# Side-chain swaps in an antibody against an IDEAL domain protein

The target was an IDEAL domain-containing protein from Bacillaceae: MNNGKSYSEMAKSYAMNKKKKDAHMKELMIDMIIHESILTYKKMKLAEQINEALDTKDRKLFTLLSTEWNEITKMFGT

The starting binder was an antibody Fv: VH: EVQLQQSGAELVRPGALVKLSCKASGFLFNLLITHWVKQRPEQGLEWIGWIFPPLGIIIYDPRFRGKASITADTSSNTAYLQLSSLTSEDAAVYYCATDSLSLVGLPVYWGQGTTLTVSA VL: DIQMTQSPSSLFASLGGKVTITCKASQDIYNYLAWFQHKPGKGPRLLIHYASTLQPGIPSRFSGSGSGRDYSFSISNLEPEDIATYYCLQTIGRYTFGGGTKLEIK

Predicted structure:
Amino acid sequence: MNNGKSYSEMAKSYAMNKKKKDAHMKELMIDMIIHESILTYKKMKLAEQINEALDTKDRKLFTLLSTEWNEITKMFGT
Amino acid sequence: EVQLQQSGAELVRPGALVKLSCKASGFLFNLLITHWVKQRPEQGLEWIGWIFPPLGIIIYDPRFRGKASITADTSSNTAYLQLSSLTSEDAAVYYCATDSLSLVGLPVYWGQGTTLTVSA
Amino acid sequence: DIQMTQSPSSLFASLGGKVTITCKASQDIYNYLAWFQHKPGKGPRLLIHYASTLQPGIPSRFSGSGSGRDYSFSISNLEPEDIATYYCLQTIGRYTFGGGTKLEIK
């Protein structure tokens, strides 16, 4: 039966790997939150601009914005 | 649809600084992420970073921190890439790209590229 | 930092044939992977996003598949216009391109 690394060496190796994995996951979660925050901001602002186009009766702008709204909701609402 | 027009080719000396521009046509530029990408023939495509001006978000690849500075002027629908302390390693074609509203962060629309040459 | 290993680095193929290119991520990227075509003198062209979703206007002979860390891209019925360099890009974190695959046809 093969003697593995000392308990100290195994514990240090495990702690190093766990620390690296946790940091990597945290960075990834932050990046995903940033993307989601940007999407939420885009949806909010697009809705505001659609309402403004309706209020000013800008048919060309409303049509363009509505097309964009349909695309963004198709990706998430189907 | 977004069309991106990049500034013209640059020939610069080592140690100099250069600022490249990327002007978007179309509306909603202030709702788009703009990426910068470096392309050297032997190195392929390298992502430099991106900017989302409305939330003040600027993200860089660690390899480009200190080399690259990304800014934008939403009033002129223009993004900028500034490169400092130029060396031969910086000679490349530089692309800008934007996402779309639905495909957040995905470089969907691309400029034609700007060639940067660094002379002796 | 997520590394993307793309293979092969170059390919020769026949007109009408099929090629497959792979990208392996250093960790799970949850299908946040895109494929690009790049020709000299032009900006890259997005072909596929979210691993398998074809962009509007891209011919159906282009396809993508995979999950987790392992992703594949295929071109069937190769045409002369397909001569290009192809790249994968992970888009979940700090964006990383694969090393690229130069496709030549003959």
């Amino acid at each position: 039966m093969n003697n593995g690394k000392s308990y100290s060496e195994m514990a240090k190796s495990y702690a190093m790997n766990k620390k690296k994995k946790d940091a990597h996951m945290k960075e990834l979660m932050i990046d995903m939150i940033i993307h989601e925050s940007i999407l939420t901001y885009k949806k909010m602002k697009l809705a505001e601009q659609i309402n403004e186009a309706l209020d000013t009766k800008d048919r060309k702008l409303f049509t363009l914005l509505s097309t964009e709204w349909n695309e963004i909701t198709k990706m998430f609402g189907t | 649809e977004v069309q991106l027009q990049q500034s013209g080719a640059e020939l610069v000396r080592p140690g100099a600084l250069v600022k490249l521009s990327c002007k978007a046509s179309g509306f909603l530029f202030n709702l788009l992420i703009t990426h910068w990408v470096k392309q050297r023939p032997e190195q392929g495509l390298e992502w430099i970073g991106w900017i989302f001006p409305p939330l003040g978000i600027i993200i860089y690849d660690p390899r480009f921190r200190g080399k690259a500075s990304i800014t934008a002027d939403t009033s002129s629908n223009t993004a900028y890439l500034q490169l400092s302390s130029l060396t031969s390693e910086d000679a490349a074609v530089y692309y800008c790209a934007t996402d779309s509203l639905s495909l957040v962060g995905l470089p969907v629309y691309w400029g034609q590229g700007t060639t940067l040459t660094v002379s002796a | 930092d997520i590394q993307m290993t793309q293979s092969p680095s170059s390919l020769f193929a026949s007109l009408g044939g099929k090629v497959t290119i792979t990208c392996k991520a250093s960790q799970d990227i949850y299908n946040y992977l895109a494929w690009f075509q790049h020709k000299p003198g032009k900006g890259p062209r997005l072909l596929i996003h979210y691993a398998s979703t074809l962009q509007p206007g891209i011919p159906s002979r282009f396809s993508g598949s995979g999950s987790g860390r392992d992703y594949s891209f295929s071109i069937s019925n190769l045409e002369p216009e397909d001569i290009a360099t192809y790249y994968c890009l992970q888009t979940i974190g700090r964006y990383t391109f694969g090393g690229g695959t130069k496709l030549e046809i003959k």

Binder residues are marked HC for heavy chain or LC for light chain and are numbered sequentially along each chain. Unmarked residues belong to the target.

The site was helical. The HC CDR2 loop covered I34, I38 and Y41, while HC CDR1 reached L64 and L65. HC CDR3 surrounded K42, and LC CDR3 met L28, D31, M32 and H35.

All structures were computed, and each swap's effect was inferred from a prediction, not measured. Every round began from the best design so far, the parent.

## 1. HC F52V and HC L101D

With HC F52V and HC L101D, predicted binding was sharply reduced. In the parent, HC F52 lay against I38 and Y41, and HC L101 against K42, L46 and E68. The variant could not be placed reliably. Losing the ring or bringing a negative charge near E68 could each have been responsible.

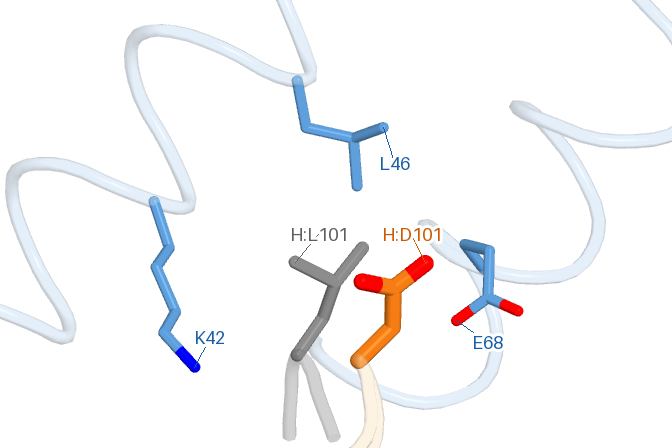
HC L101D overlaid on the parent's pose near K42, L46 and E68, with the old side chain gray, the new one orange and target residues blue. Throughout, dashed lines are the polar contacts of just the one model drawn; the text counts only contacts that most of the models share.

## 2. HC F27W and HC W50P

HC F27W with HC W50P came out far behind in the prediction. HC F27 had touched L64 and L65, and HC W50 had covered I34 and I38. No dependable pose emerged. Proline removes a broad aromatic face and restricts the backbone, though the bulkier HC W27 may also have contributed.

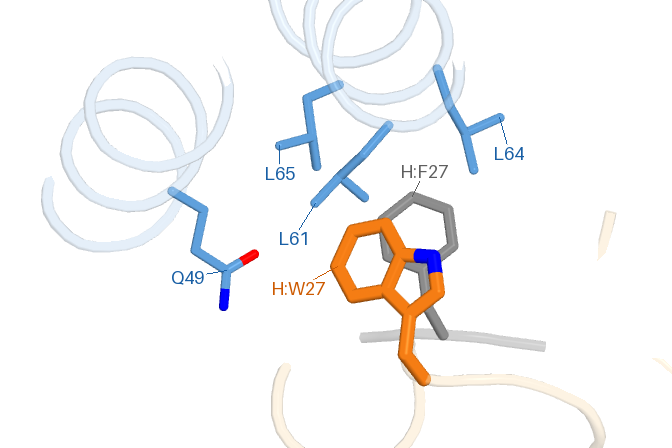
HC F27W overlaid on the parent's pose, with Q49, L61, L64 and L65.

## 3. HC W50L, HC V104W and LC R94H

Together, HC W50L, HC V104W and LC R94H were predicted to bind worse. HC L50 no longer reached I34 or I38. HC W104 kept H35 and L39 but traded I38 and K42 for M75, and LC H94 rested against E27 without arginine's salt bridge to D31. Any of these losses might have mattered.

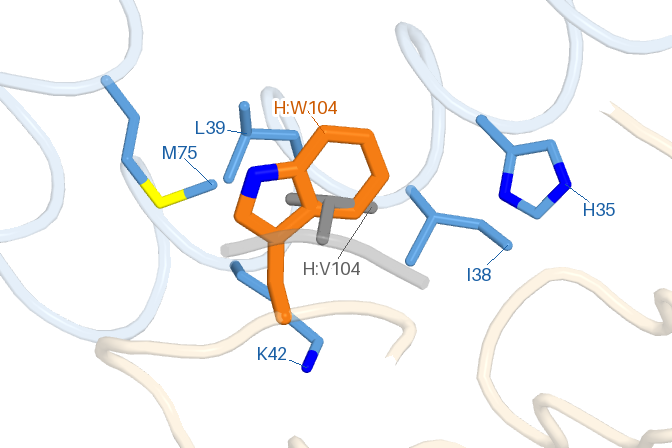
HC V104W among H35, I38, L39, K42 and M75.

## 4. HC P54K and HC L55S

The swaps HC P54K and HC L55S were predicted to destabilize the complex greatly. Both original residues had leaned on Y41. Lysine still did, but serine made no lasting contact, and nearby HC I57 lost I38. Making this loop more polar probably weakened its cover of the hydrophobic patch.

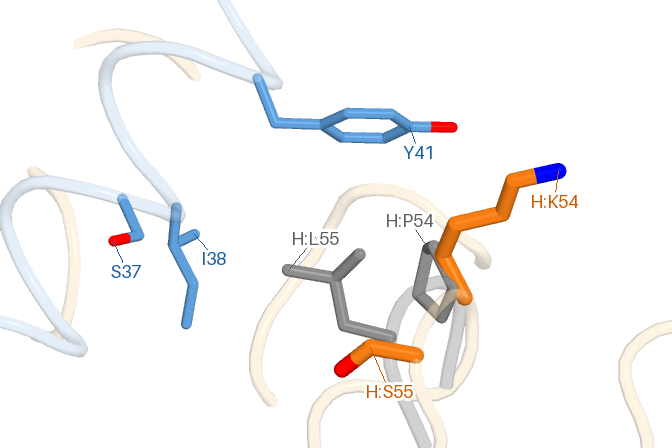
HC P54K and HC L55S beside S37, I38 and Y41.

## 5. HC F27A and HC L55N

Pairing HC F27A with HC L55N greatly reduced predicted binding. Alanine gave up L64 and L65, while asparagine left Y41 and only grazed I38. New LC contacts with K5, Y7 and M10 evidently did not compensate. As in round 4, a polar residue at HC 55 coincided with HC I57 losing I38.

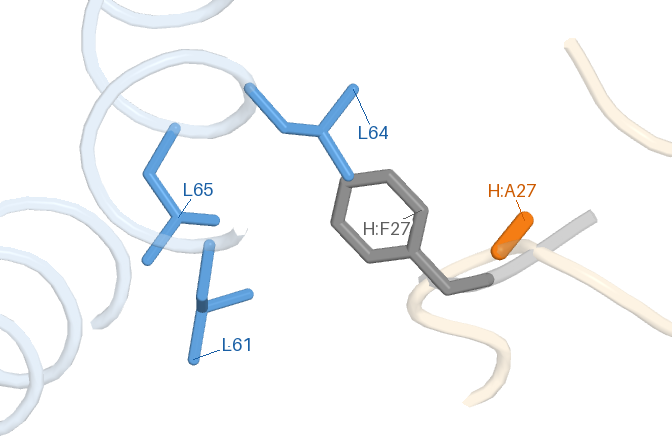
HC F27A with L61, L64 and L65.

## 6. HC F52A and LC R94K

The variant carrying HC F52A and LC R94K was predicted to bind far worse. LC K94 preserved the salt bridge to D31 and added one to E27. HC A52, however, lost Y41 and scarcely reached I38, which made the missing ring the likelier cause.

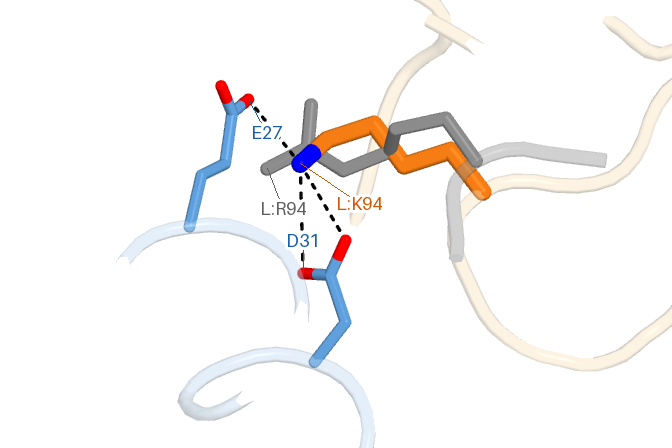
LC R94K with E27 and D31.

## 7. HC L31S, HC L55I and HC G105D

HC L31S, HC L55I and HC G105D came out behind in the prediction. HC S31 retained the backbone hydrogen bond to K42 but lost leucine's packing against Y41 and K45. HC I55 kept Y41, and HC D105 hydrogen-bonded to H35, which glycine had only brushed. Lost packing, including that of HC L101 against L46, may have outweighed the polar gains.

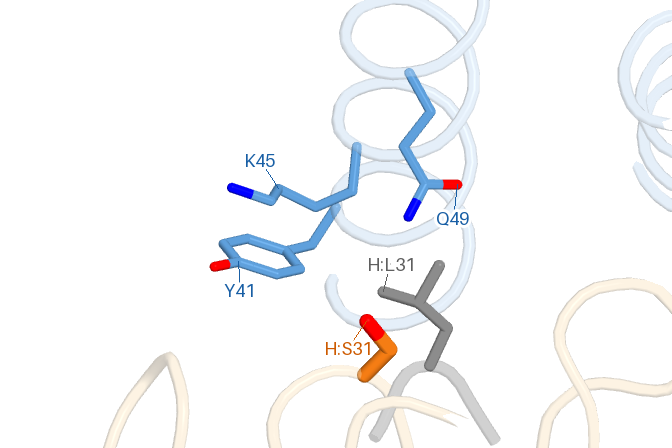
HC L31S near Y41, K45 and Q49.

## 8. HC S102Y and LC Y30F

Predicted binding was reduced by HC S102Y and LC Y30F. HC S102 had sat against E71 and I72, but the pose shifted and the tyrosine found no steady partner. LC 30, previously free of stable contacts, now met F62, T63 and S66. The large ring at HC 102 may not have fitted the original arrangement.

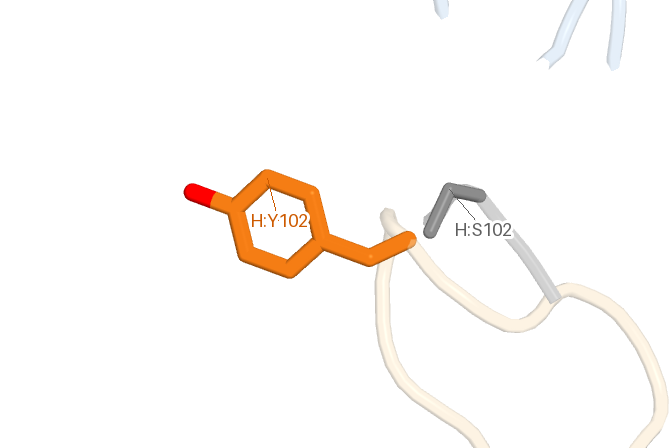
HC S102Y, with the parent overlaid on the new pose and no target residue close enough to draw.

## 9. HC L101V, LC Y32K and LC I92L

With HC L101V, LC Y32K and LC I92L, predicted binding was improved, and this variant replaced the starting design as parent. HC V101 kept leucine's partners, K42, L46 and E68, and added a backbone hydrogen bond to K42. Next door, HC S102 gained hydrogen bonds to E68.

LC 32 made no steady target contact before or after, and LC L92 held M32 but lost L28. The compact valine may have let its loop settle better, although no swap was tested alone.

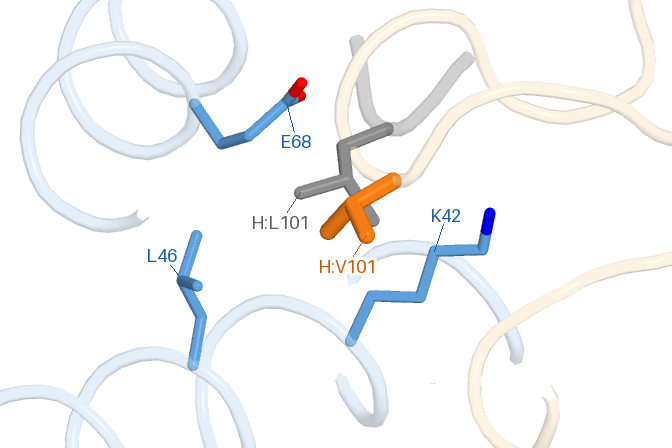
HC L101V with K42, L46 and E68.

## 10. HC S102P and HC L106I

HC S102P and HC L106I came out ahead in the prediction, and both were carried forward. Proline stayed against E71 and I72 while giving up serine's hydrogen bonds to E68. Neither residue at HC 106 engaged the target steadily, and LC L92 regained L28. Proline may have stiffened the loop in a useful shape, offsetting the lost bonds.

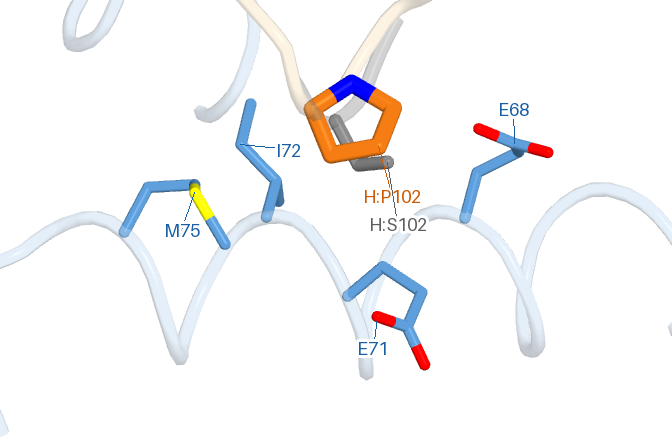
HC S102P near E68, E71, I72 and M75.

## 11. HC W50H and LC Y30D

Introducing HC W50H and LC Y30D was predicted to destabilize the complex severely. The variant's placement was too uncertain to read contacts from. Since LC Y30 had no steady partner, suspicion fell on the smaller, more polar histidine replacing tryptophan over I34 and I38, though the new LC charge could not be excluded.

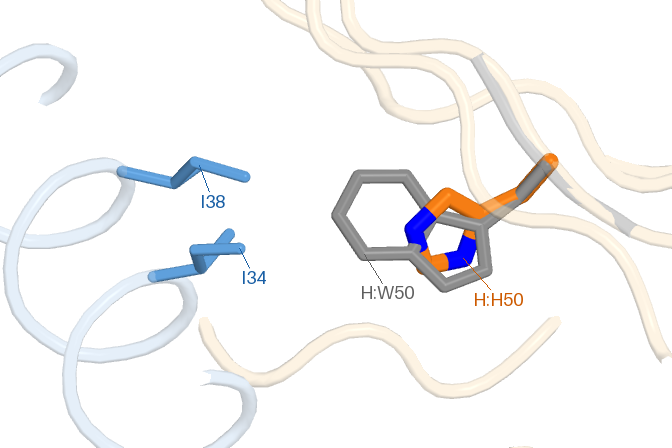
HC W50H overlaid on the parent's pose, with I34 and I38.

## 12. HC F27N and LC Y30S

After HC F27N and LC Y30S, predicted binding was essentially unchanged, and the parent was kept. HC F27 had rested on L61 and L64, whereas asparagine only skimmed Q49 and L61. LC 30 remained unengaged. The HC 27 ring thus seemed dispensable in this parent, hinting that HC L55N had been the costlier swap in round 5.

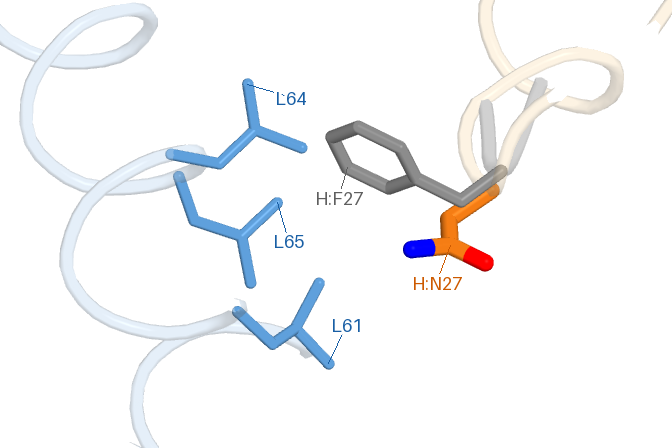
HC F27N with L61, L64 and L65.

## 13. HC F29S and HC T34F

The design with HC F29S and HC T34F was predicted to bind better and became the parent. Neither position held a steady target contact before or after, so direct contacts did not explain the result. Nearby HC L28 gained L46 and E68, perhaps through a reshaped loop, while HC L55 lost a contact with I38.

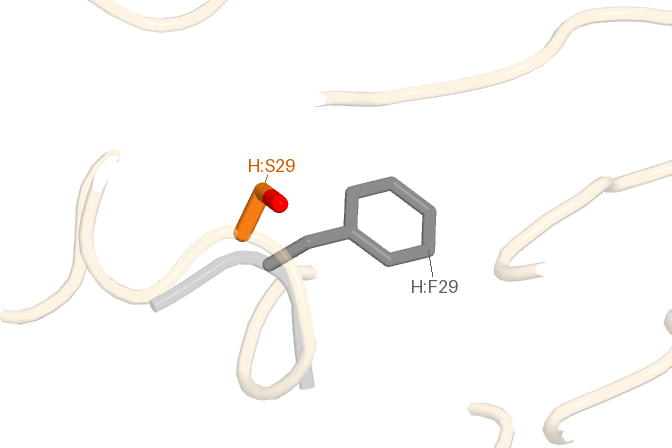
HC F29S, with no target residue close enough to draw.

## 14. HC L28A, HC V101D and LC R94L

HC L28A, HC V101D and LC R94L fell far behind in the prediction. In the parent, HC L28 touched L46, L65 and E68, HC V101 met K42 and L46, and LC R94 formed salt bridges with E27 and D31. No reliable pose resulted, and because the swaps threatened both packing and charge pairing, the blame could not be divided.

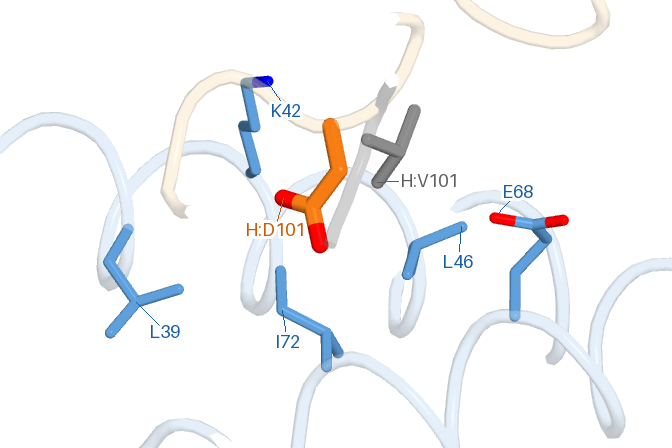
HC V101D overlaid on the parent's pose, with L39, K42, L46, E68 and I72.

## 15. HC F52M and LC G93N

Predicted binding dropped steeply with HC F52M and LC G93N. HC F52 had contacted I38, Y41 and K42, while LC G93 lay just within reach of L28 and D31. The new pose was uncertain. Flexible methionine may have been a poor substitute for a flat ring, or asparagine may have crowded the glycine's position.

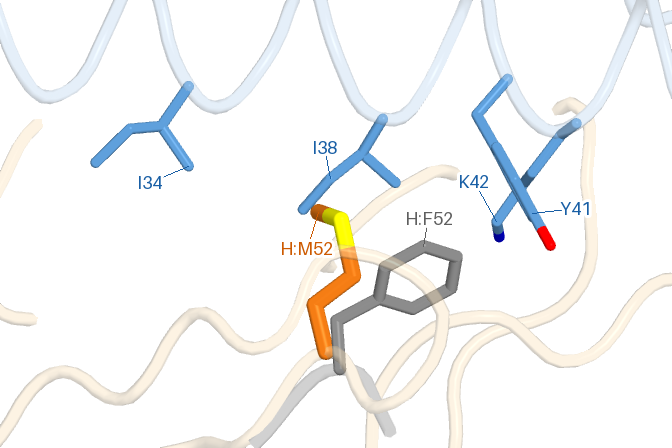
HC F52M overlaid on the parent's pose, with I34, I38, Y41 and K42.

## The resulting design

The best design came from round 13 and was predicted to bind far better than the start. It carried HC F29S, HC T34F, HC L101V, HC S102P, HC L106I, LC Y32K and LC I92L.

Its sequence was: VH: EVQLQQSGAELVRPGALVKLSCKASGFLSNLLIFHWVKQRPEQGLEWIGWIFPPLGIIIYDPRFRGKASITADTSSNTAYLQLSSLTSEDAAVYYCATDSVPLVGIPVYWGQGTTLTVSA VL: DIQMTQSPSSLFASLGGKVTITCKASQDIYNKLAWFQHKPGKGPRLLIHYASTLQPGIPSRFSGSGSGRDYSFSISNLEPEDIATYYCLQTLGRYTFGGGTKLEIK

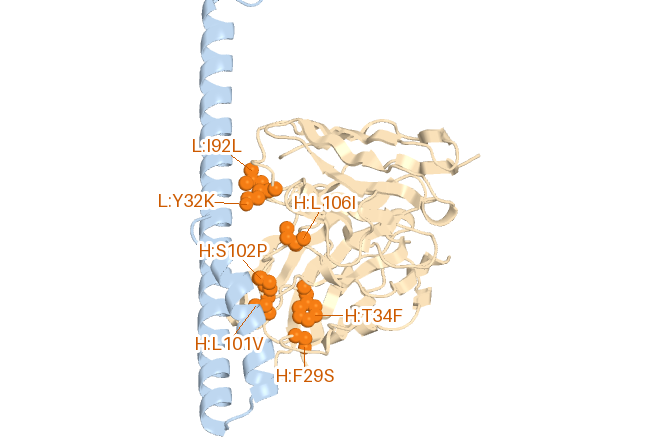
The whole final complex, with the target pale blue, the binder pale orange and side chains that differ from the start as orange spheres.

## What this target wanted from a binder

The predictions favored a hydrophobic cover over I34, I38 and Y41, with aromatic HC W50 and HC F52 supported by nonpolar HC I33, HC P54, HC L55 and HC I57. Around K42, they favored a salt bridge from HC D99 and backbone hydrogen bonds from HC L31, HC S100 and HC V101.

Compact nonpolar residues suited HC 101, HC 102 and HC 104, while HC L28 covered L46 and L65, and positively charged LC R94 paired with E27 and D31. HC 27 appeared more forgiving, and positions outside the interface also offered predicted gains.

The predictions disfavored designs that replaced HC W50 or HC F52, made HC 55 polar, or put aspartate at HC 101 or tyrosine at HC 102. Because swaps always came in groups, these preferences remained inferences, firmest where the same pattern recurred with different partners.